Scientist: A tryptophan on a helix stands out in this site on the ferric nitrobindin-like protein, where much of the rest is strand surface. Against it we have a 93-residue minibinder.

The target sequence is MSFSIPDGLAPEVYPLAWLVGSWRGEGVISYPGIDAVAFLQDVTFDHDGGPYLRYESTIRVIEPVVPSTVPEEWAQSSADAAPGTTDGPGAADAPADVVEQGSVDGLTPAVPPLGTGETTVWSTETGYWRVPPERPDGLGEGKTPLEVMMSDPAGRLTLYLGSIGNGRVDLASDLIARTPTSAEVTASSRLYGLVEGNLMWVWELAAFGQPLQSYVSANLSRVEG

The starting binder is SIRKEALSLLNKIMVAFLKLYVLKEENNEEEKKKYRKAKKDAKNELKSLGKDLKKFLSKYGFKNGSKTEEEVLKEIMGEFYVEVVFSYLKFVS

Predicted starting complex, target first:
Amino acid sequence: MSFSIPDGLAPEVYPLAWLVGSWRGEGVISYPGIDAVAFLQDVTFDHDGGPYLRYESTIRVIEPVVPSTVPEEWAQSSADAAPGTTDGPGAADAPADVVEQGSVDGLTPAVPPLGTGETTVWSTETGYWRVPPERPDGLGEGKTPLEVMMSDPAGRLTLYLGSIGNGRVDLASDLIARTPTSAEVTASSRLYGLVEGNLMWVWELAAFGQPLQSYVSANLSRVEG
Amino acid sequence: SIRKEALSLLNKIMVAFLKLYVLKEENNEEEKKKYRKAKKDAKNELKSLGKDLKKFLSKYGFKNGSKTEEEVLKEIMGEFYVEVVFSYLKFVS
């Protein structure tokens, strides 16, 4: 789909015009202390004619659908270690007789395909992406400065500073405020890229005593409409 | 778990690929040296992750079958990621 300037977009945000619209795709969460999990993500950028874009994102993790013949080592997830210890050893209970495990040819769906299980909201976030009125010193040619104010229901407000140019967005946290009951995040950074028409992005996070390292990666396609 | 390890490795590959893909060469001499080093380091990291993926597949017994590495990955990680992963690894080859 060809790029064009959306009707009514403020000139200050023309460098962000290619972001405008809806995006949907898949990604992975992987971080110390969290079992790795696949997710679906919906993102929107829209505008009202002001010198900013409005941004929303929803990440929904995909619960694996595990057939009874899958080896137990593939089925275990520690991320959902709710206190309710099981009470269901007799799931289908078959003492079993599952003989097709342990080989490539004998693997009945060892890993469920993404998108076949139920989803649960992992996180949402909303914010404004604005072009500041003054250009900071040292910004490279072809780059437009960005300020992004992000809010999420885990009790944090994050101010990102960064830039956009040549199909690339770089954001680094400048301030992360939190409510008294939310977990501390000491640093957050994001990289977005336009890759063959898709919006790919990666998120690095320093939280829970961990240094800044990867947390999320995703590949999103534009949703027509 | 095996799925957990596979998804973690996929995440690292996607991160390394995006960082490599978005690099842009600058015009001045000092920035050109930084660009060339960053590009070389990113390519080497992605190649190393490709080797790690092959070791992972070997460790979990995916030898001696009619199936290719791609087919095994589709069973482990789902079809969504396989085209992405192999496209990224080819990008650095």

How do they meet?

Colleague: Binder helix 1 lies across the target's strands, while binder I2 and I76 touch that tryptophan, W74. All structures and effects here are computed, not measured, with each effect drawn from a comparison of predicted interfaces. Every variant is built on the best design so far and judged against it.

Scientist: What happens with Y21L in helix 1 and I76M in helix 3?

Colleague: The variant is predicted to bind worse. L21 keeps the tyrosine's contact with target V195, but M76 lets go of target W74. The binder shifts, its F17 leaves V195, and its N11 loses a hydrogen bond to target S214. Either mutation could be responsible.

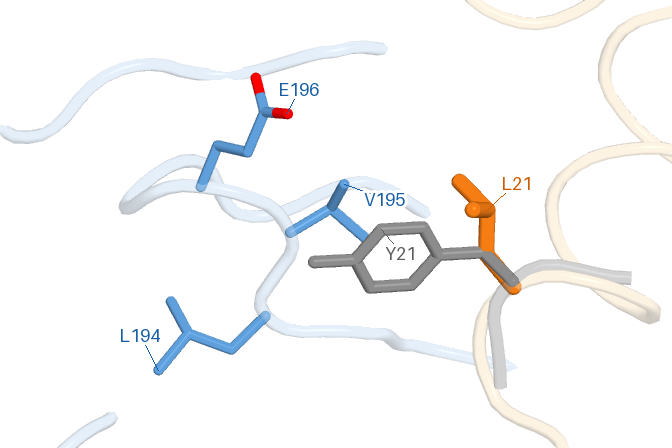
Y21L near target L194, V195 and E196, with the old side chain gray, the new one orange and target residues blue. Only one of the repeated predictions is pictured each time, with dashes for its possible hydrogen bonds; the text goes by what most predictions agree on, which may be fewer bonds.

Scientist: And S8D in helix 1, with F80V in a loop?

Colleague: Together they are predicted to be harmless, with no gain. Aspartate hydrogen-bonds to target S30 as serine does. The smaller valine gives up the ring's packing against target E26 and N219, and bonds to E26 through its backbone.

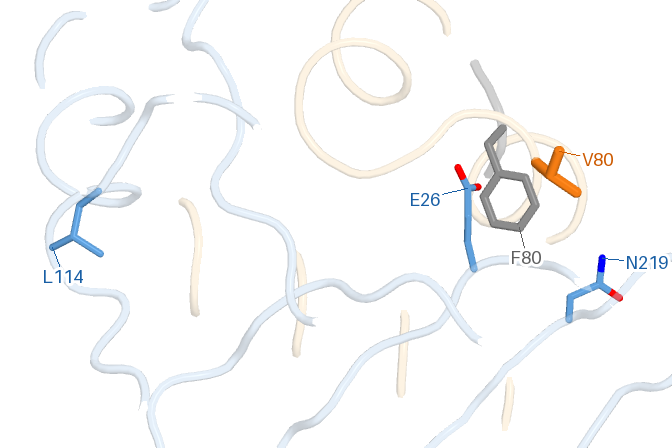
F80V beside target E26, L114 and N219.

Scientist: What about I2F and N11M, both in helix 1?

Colleague: Predicted binding is about the same. F2 still rests on target W74. M11 keeps contact with target V28 and S30, but exchanges asparagine's hydrogen bonds to S214 and S217 for packing along S214, Y215 and V216. The wider contact may offset the lost bonds.

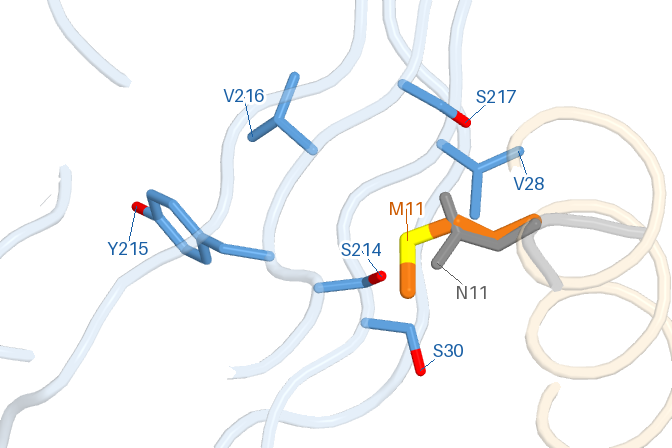
N11M among target V28, S30 and S214 through S217.

Scientist: How does R3F, early in helix 1, fare?

Colleague: It is predicted to be neutral. The arginine only grazes target A38 and W74, and phenylalanine finds no lasting partner, so little seems to be at stake.

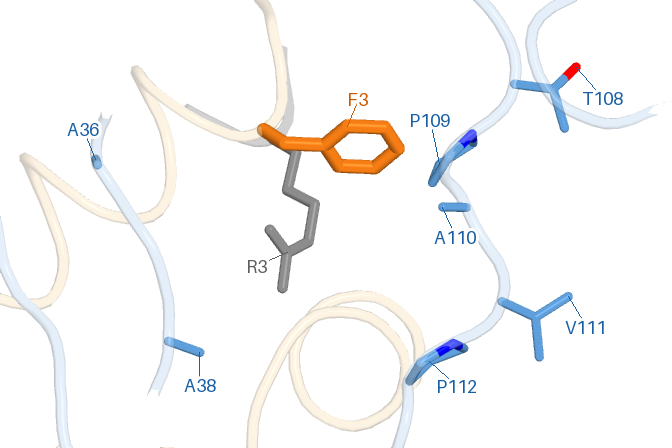
R3F with target A36, A38 and T108 through P112.

Scientist: And V22M, farther along that helix?

Colleague: The complex is predicted to be about as stable as before. Methionine retains the packing on target R168 and L191 and the backbone hydrogen bond to R168. Its extra length reaches target G193, to no evident benefit.

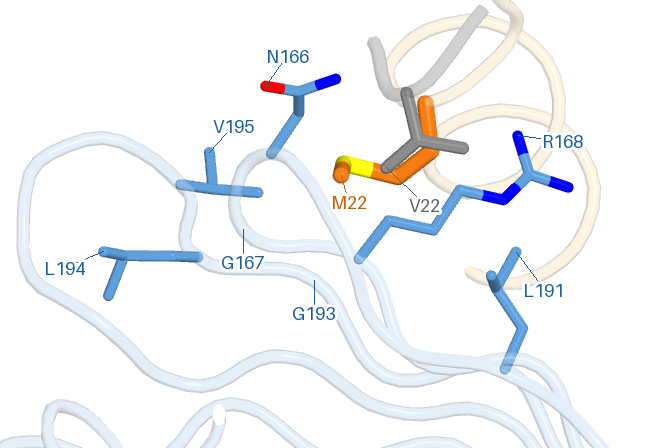
V22M near target R168, L191 and G193.

Scientist: What does I76V do?

Colleague: This mutation is predicted to be harmless. The binder shifts, but the shorter branched side chain still meets target W74, so isoleucine's additional carbon appears dispensable.

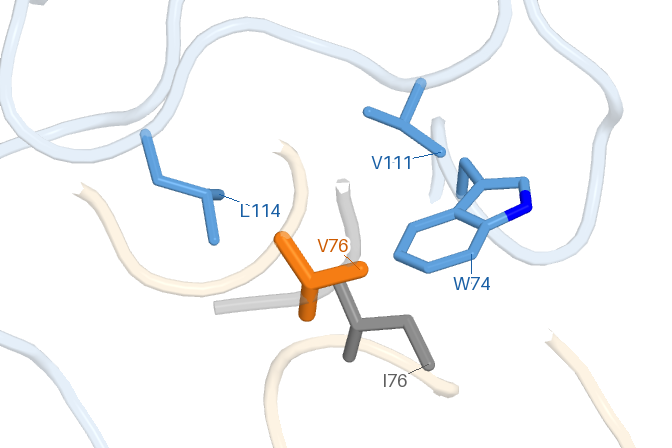
I76V beside target W74, V111 and L114.

Scientist: What about L18K in helix 1 with E75A in helix 3?

Colleague: They are predicted to destabilize the complex severely, and the binder can no longer be placed reliably. Beforehand, L18 nestles among target L191, M200, W201 and V202, whereas E75 has no persistent contact. Putting a charge into that hydrophobic patch is the likely cause, although the pair does not isolate it.

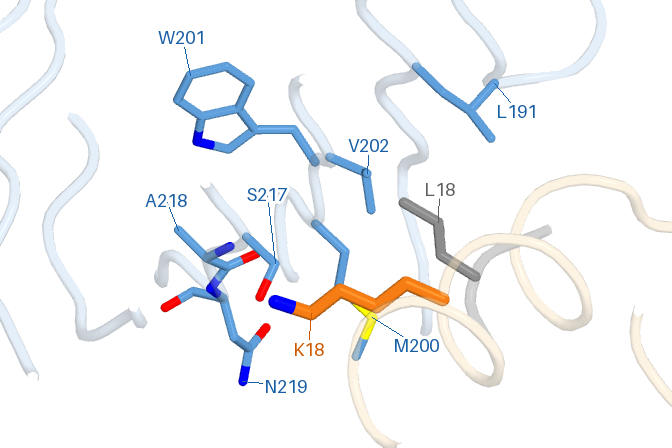
L18K with target L191, M200, W201 and V202.

Scientist: And I2W with F80N?

Colleague: The variant is predicted to bind about equally well. Position 2 loses target W74, and N80 merely brushes target E26. As the binder shifts, its M77 settles against target E26, G27 and V28, perhaps compensating.

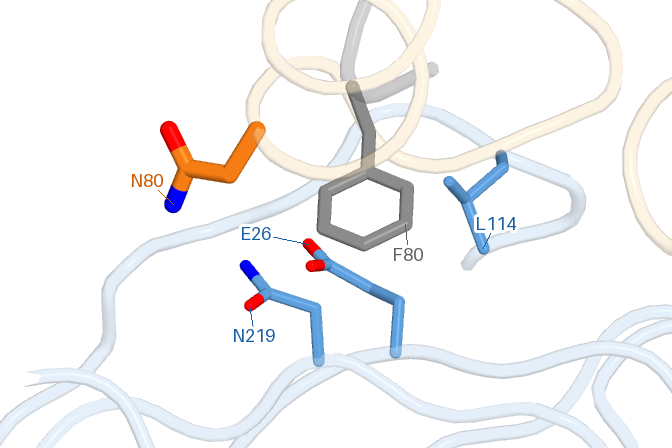
F80N near target E26, L114 and N219.

Scientist: How about F80D alone?

Colleague: It is predicted to be harmless. The ring's packing gives way to a backbone hydrogen bond with target E26, despite the two negative charges lying close together. The ring seems unnecessary in this design.

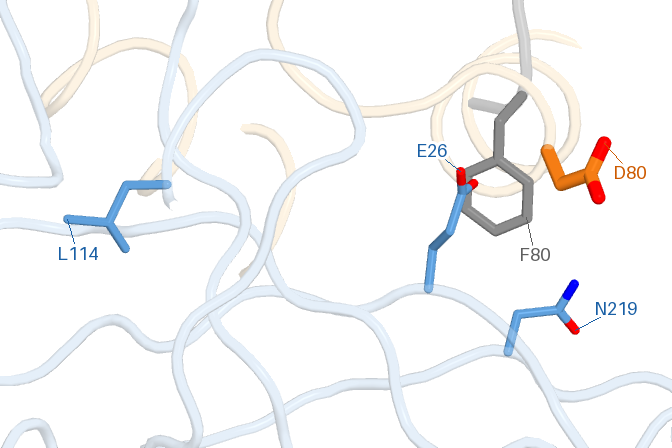
F80D alongside target E26, L114 and N219.

Scientist: And I2Y with F80R?

Colleague: Predicted stability hardly changes. Y2 keeps the contact with target W74, and R80 bonds to target E26 through its backbone. Valine and aspartate make that bond too, which may explain why charge matters so little here. The starting binder remains the best design so far.

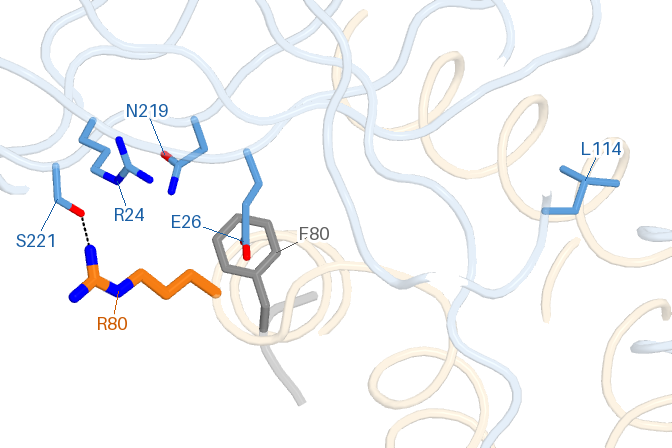
F80R with target R24, E26 and N219.

Scientist: What does E75F do?

Colleague: Its predicted effect is neutral. Where glutamate has no regular partner, the ring lies against target P67, V70 and W74. However, the binder moves, and its S8 and N11 lose hydrogen bonds to target S30 and the S217 backbone, respectively. Gains and losses may cancel.

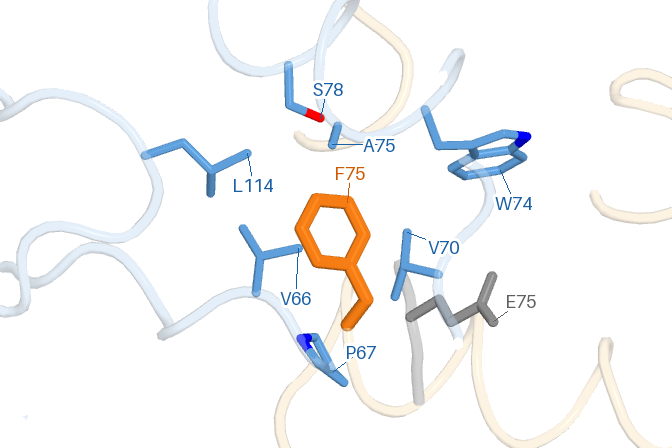
E75F near target P67, V70 and W74, with the old binder laid onto the new pose.

Scientist: What about N11H?

Colleague: It is predicted to stabilize the complex, and it is carried forward. Like asparagine, histidine touches target V28 and S30 and hydrogen-bonds to S214 and S217, but it also packs along the strand from S214 to S217. Methionine offers similar packing without the bonds, so the polar ring plausibly helps by supplying both. In the shifted pose, binder L7 gains target A38, while binder S8 loses its bond to S30.

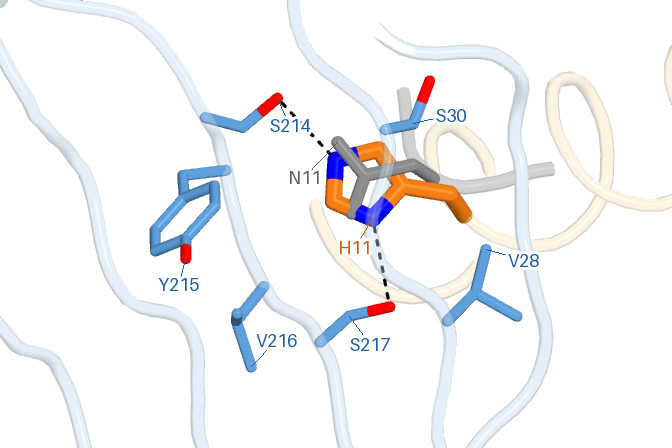
N11H among target V28, S30 and S214 through S217.

Scientist: And Y81N in the loop, with Y88F in helix 4?

Colleague: This variant is predicted to bind better, so both mutations stay. Y81, which now lies against target E26 and L114, becomes a smaller residue whose backbone bonds to E26. F88 keeps the contact with target M200 without the hydroxyl, and binder F80 gains target V28. The loop may seat more comfortably, but the credit cannot be divided.

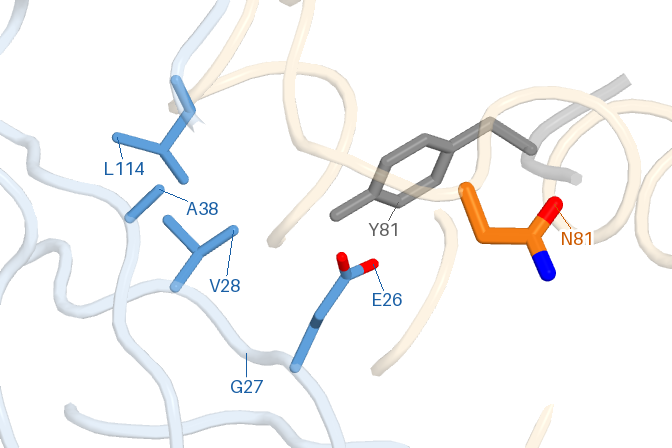
Y81N near target E26, G27, V28 and L114.

Scientist: How do E25Q in helix 1 and V84P in helix 4 fare?

Colleague: The pair is predicted to be helpful and joins the best design so far. Position 25, previously without a stable contact, makes a backbone hydrogen bond to target N166. Proline, like valine, only skims target N219. The pose shifts, binder E26 forms a salt bridge with target K143, and binder M14 trades target A218 and N219 for V28. The new polar contacts may explain the gain, though either mutation could bring them about.

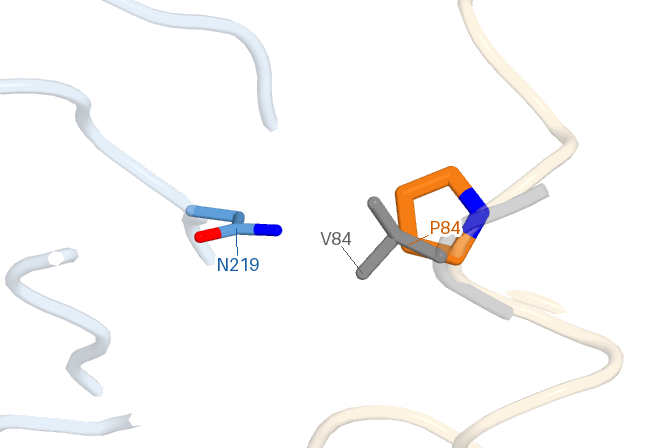
V84P beside target N219.

Scientist: What about L23F in helix 1?

Colleague: It is predicted to bind no better or worse, and is not kept. The ring lies against target R168, which leucine scarcely reaches, and binder E26 and Y35 also engage that arginine. The contacts do not explain the lack of benefit.

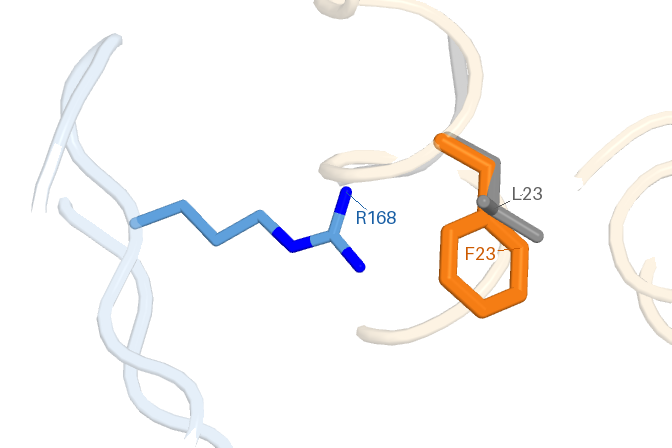
L23F beside target R168.

Scientist: And F80Y?

Colleague: That is predicted to be harmless, without improving anything. Both rings cover target E26, G27, V28 and A38, and the hydroxyl adds no bond to the target. Phenylalanine stays.

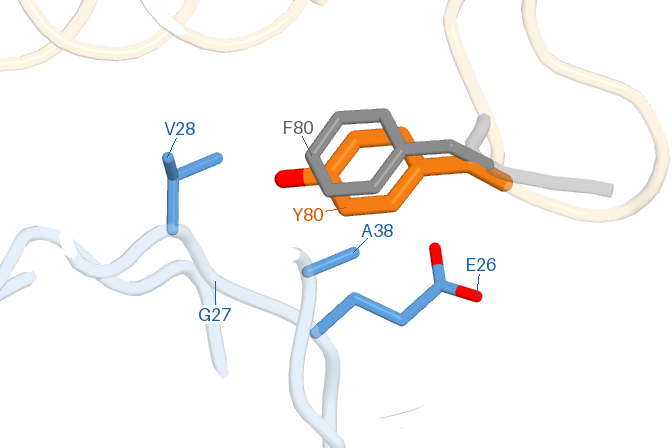
F80Y with target E26, G27, V28 and A38.

Scientist: What happens with R3L and E75V?

Colleague: They are predicted to be harmful. L3 keeps arginine's contact with target P64 and adds P112 and L114, while position 75 goes from brushing target T69 and V70 to brushing V111. Packing increases, so the contacts give no clear reason for the decline.

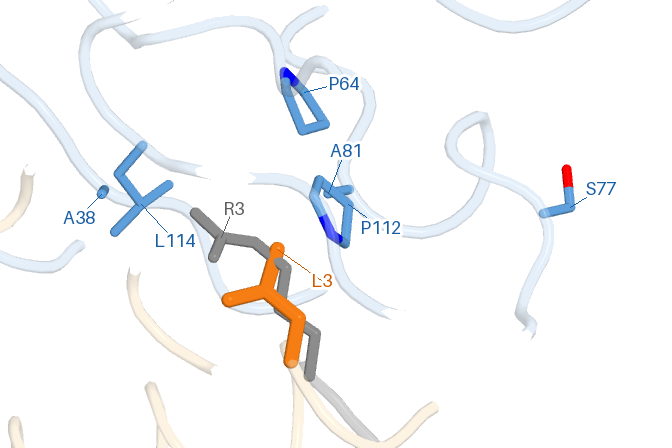
R3L near target P64, P112 and L114.

Scientist: And E75P with F88I?

Colleague: This pair is predicted to destabilize the complex. Isoleucine loses the ring's contact with target M200. Proline gains packing on target V111 but may strain helix 3. Either could account for the result.

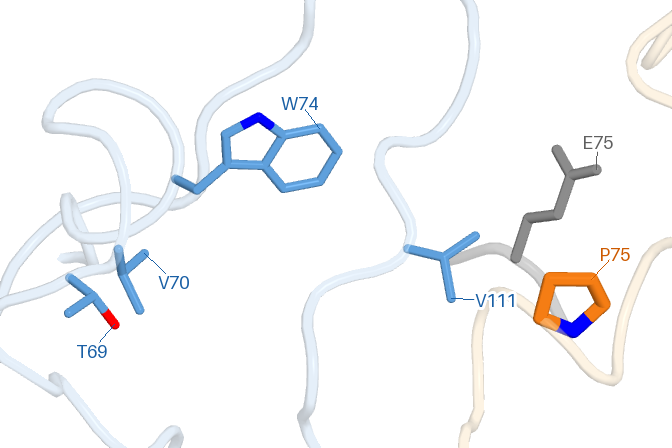
E75P near target T69, V70, W74 and V111.

Scientist: Which design is best overall?

Colleague: The one carrying N11H, E25Q, Y81N, V84P and Y88F. It is predicted to bind far better than the starting binder, and its interface is modelled with confidence.

Its sequence is SIRKEALSLLHKIMVAFLKLYVLKQENNEEEKKKYRKAKKDAKNELKSLGKDLKKFLSKYGFKNGSKTEEEVLKEIMGEFNVEPVFSFLKFVS

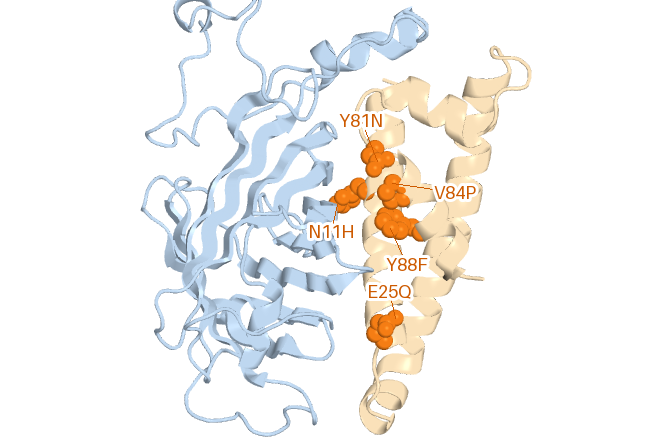
The whole final complex, with the target pale blue, the binder pale orange and side chains that differ from the start as orange spheres.

Scientist: So what does this target want from a binder?

Colleague: The predictions favor a helix that lays hydrophobic side chains across the strands. Binder L7 covers target V28 and A36 through A38, while binder M14, V15, F17, L18, Y21 and V22 cover the surface around target L191, V195, M200 and V202. Position 11 does best with histidine, which both packs and hydrogen-bonds, and is the only gain traced to a single mutation. Around this core, binder K4, K19, E26 and K63 form salt bridges with target D35, E204, K143 and E73, respectively, though none is tested by mutation.

From paired mutations, the predictions also lean toward an aromatic ring at 88 against target M200, asparagine at 81, and Q25 together with P84. At 76, isoleucine or valine keeps hold of target W74. Positions 2 and 80 tolerate variety, at least in the starting binder. The main thing to avoid appears to be a charge at 18, followed by losing the contacts at 76 or 88. Extra hydrophobic bulk at the edges, at 3, 23 or 75, brings no predicted gain.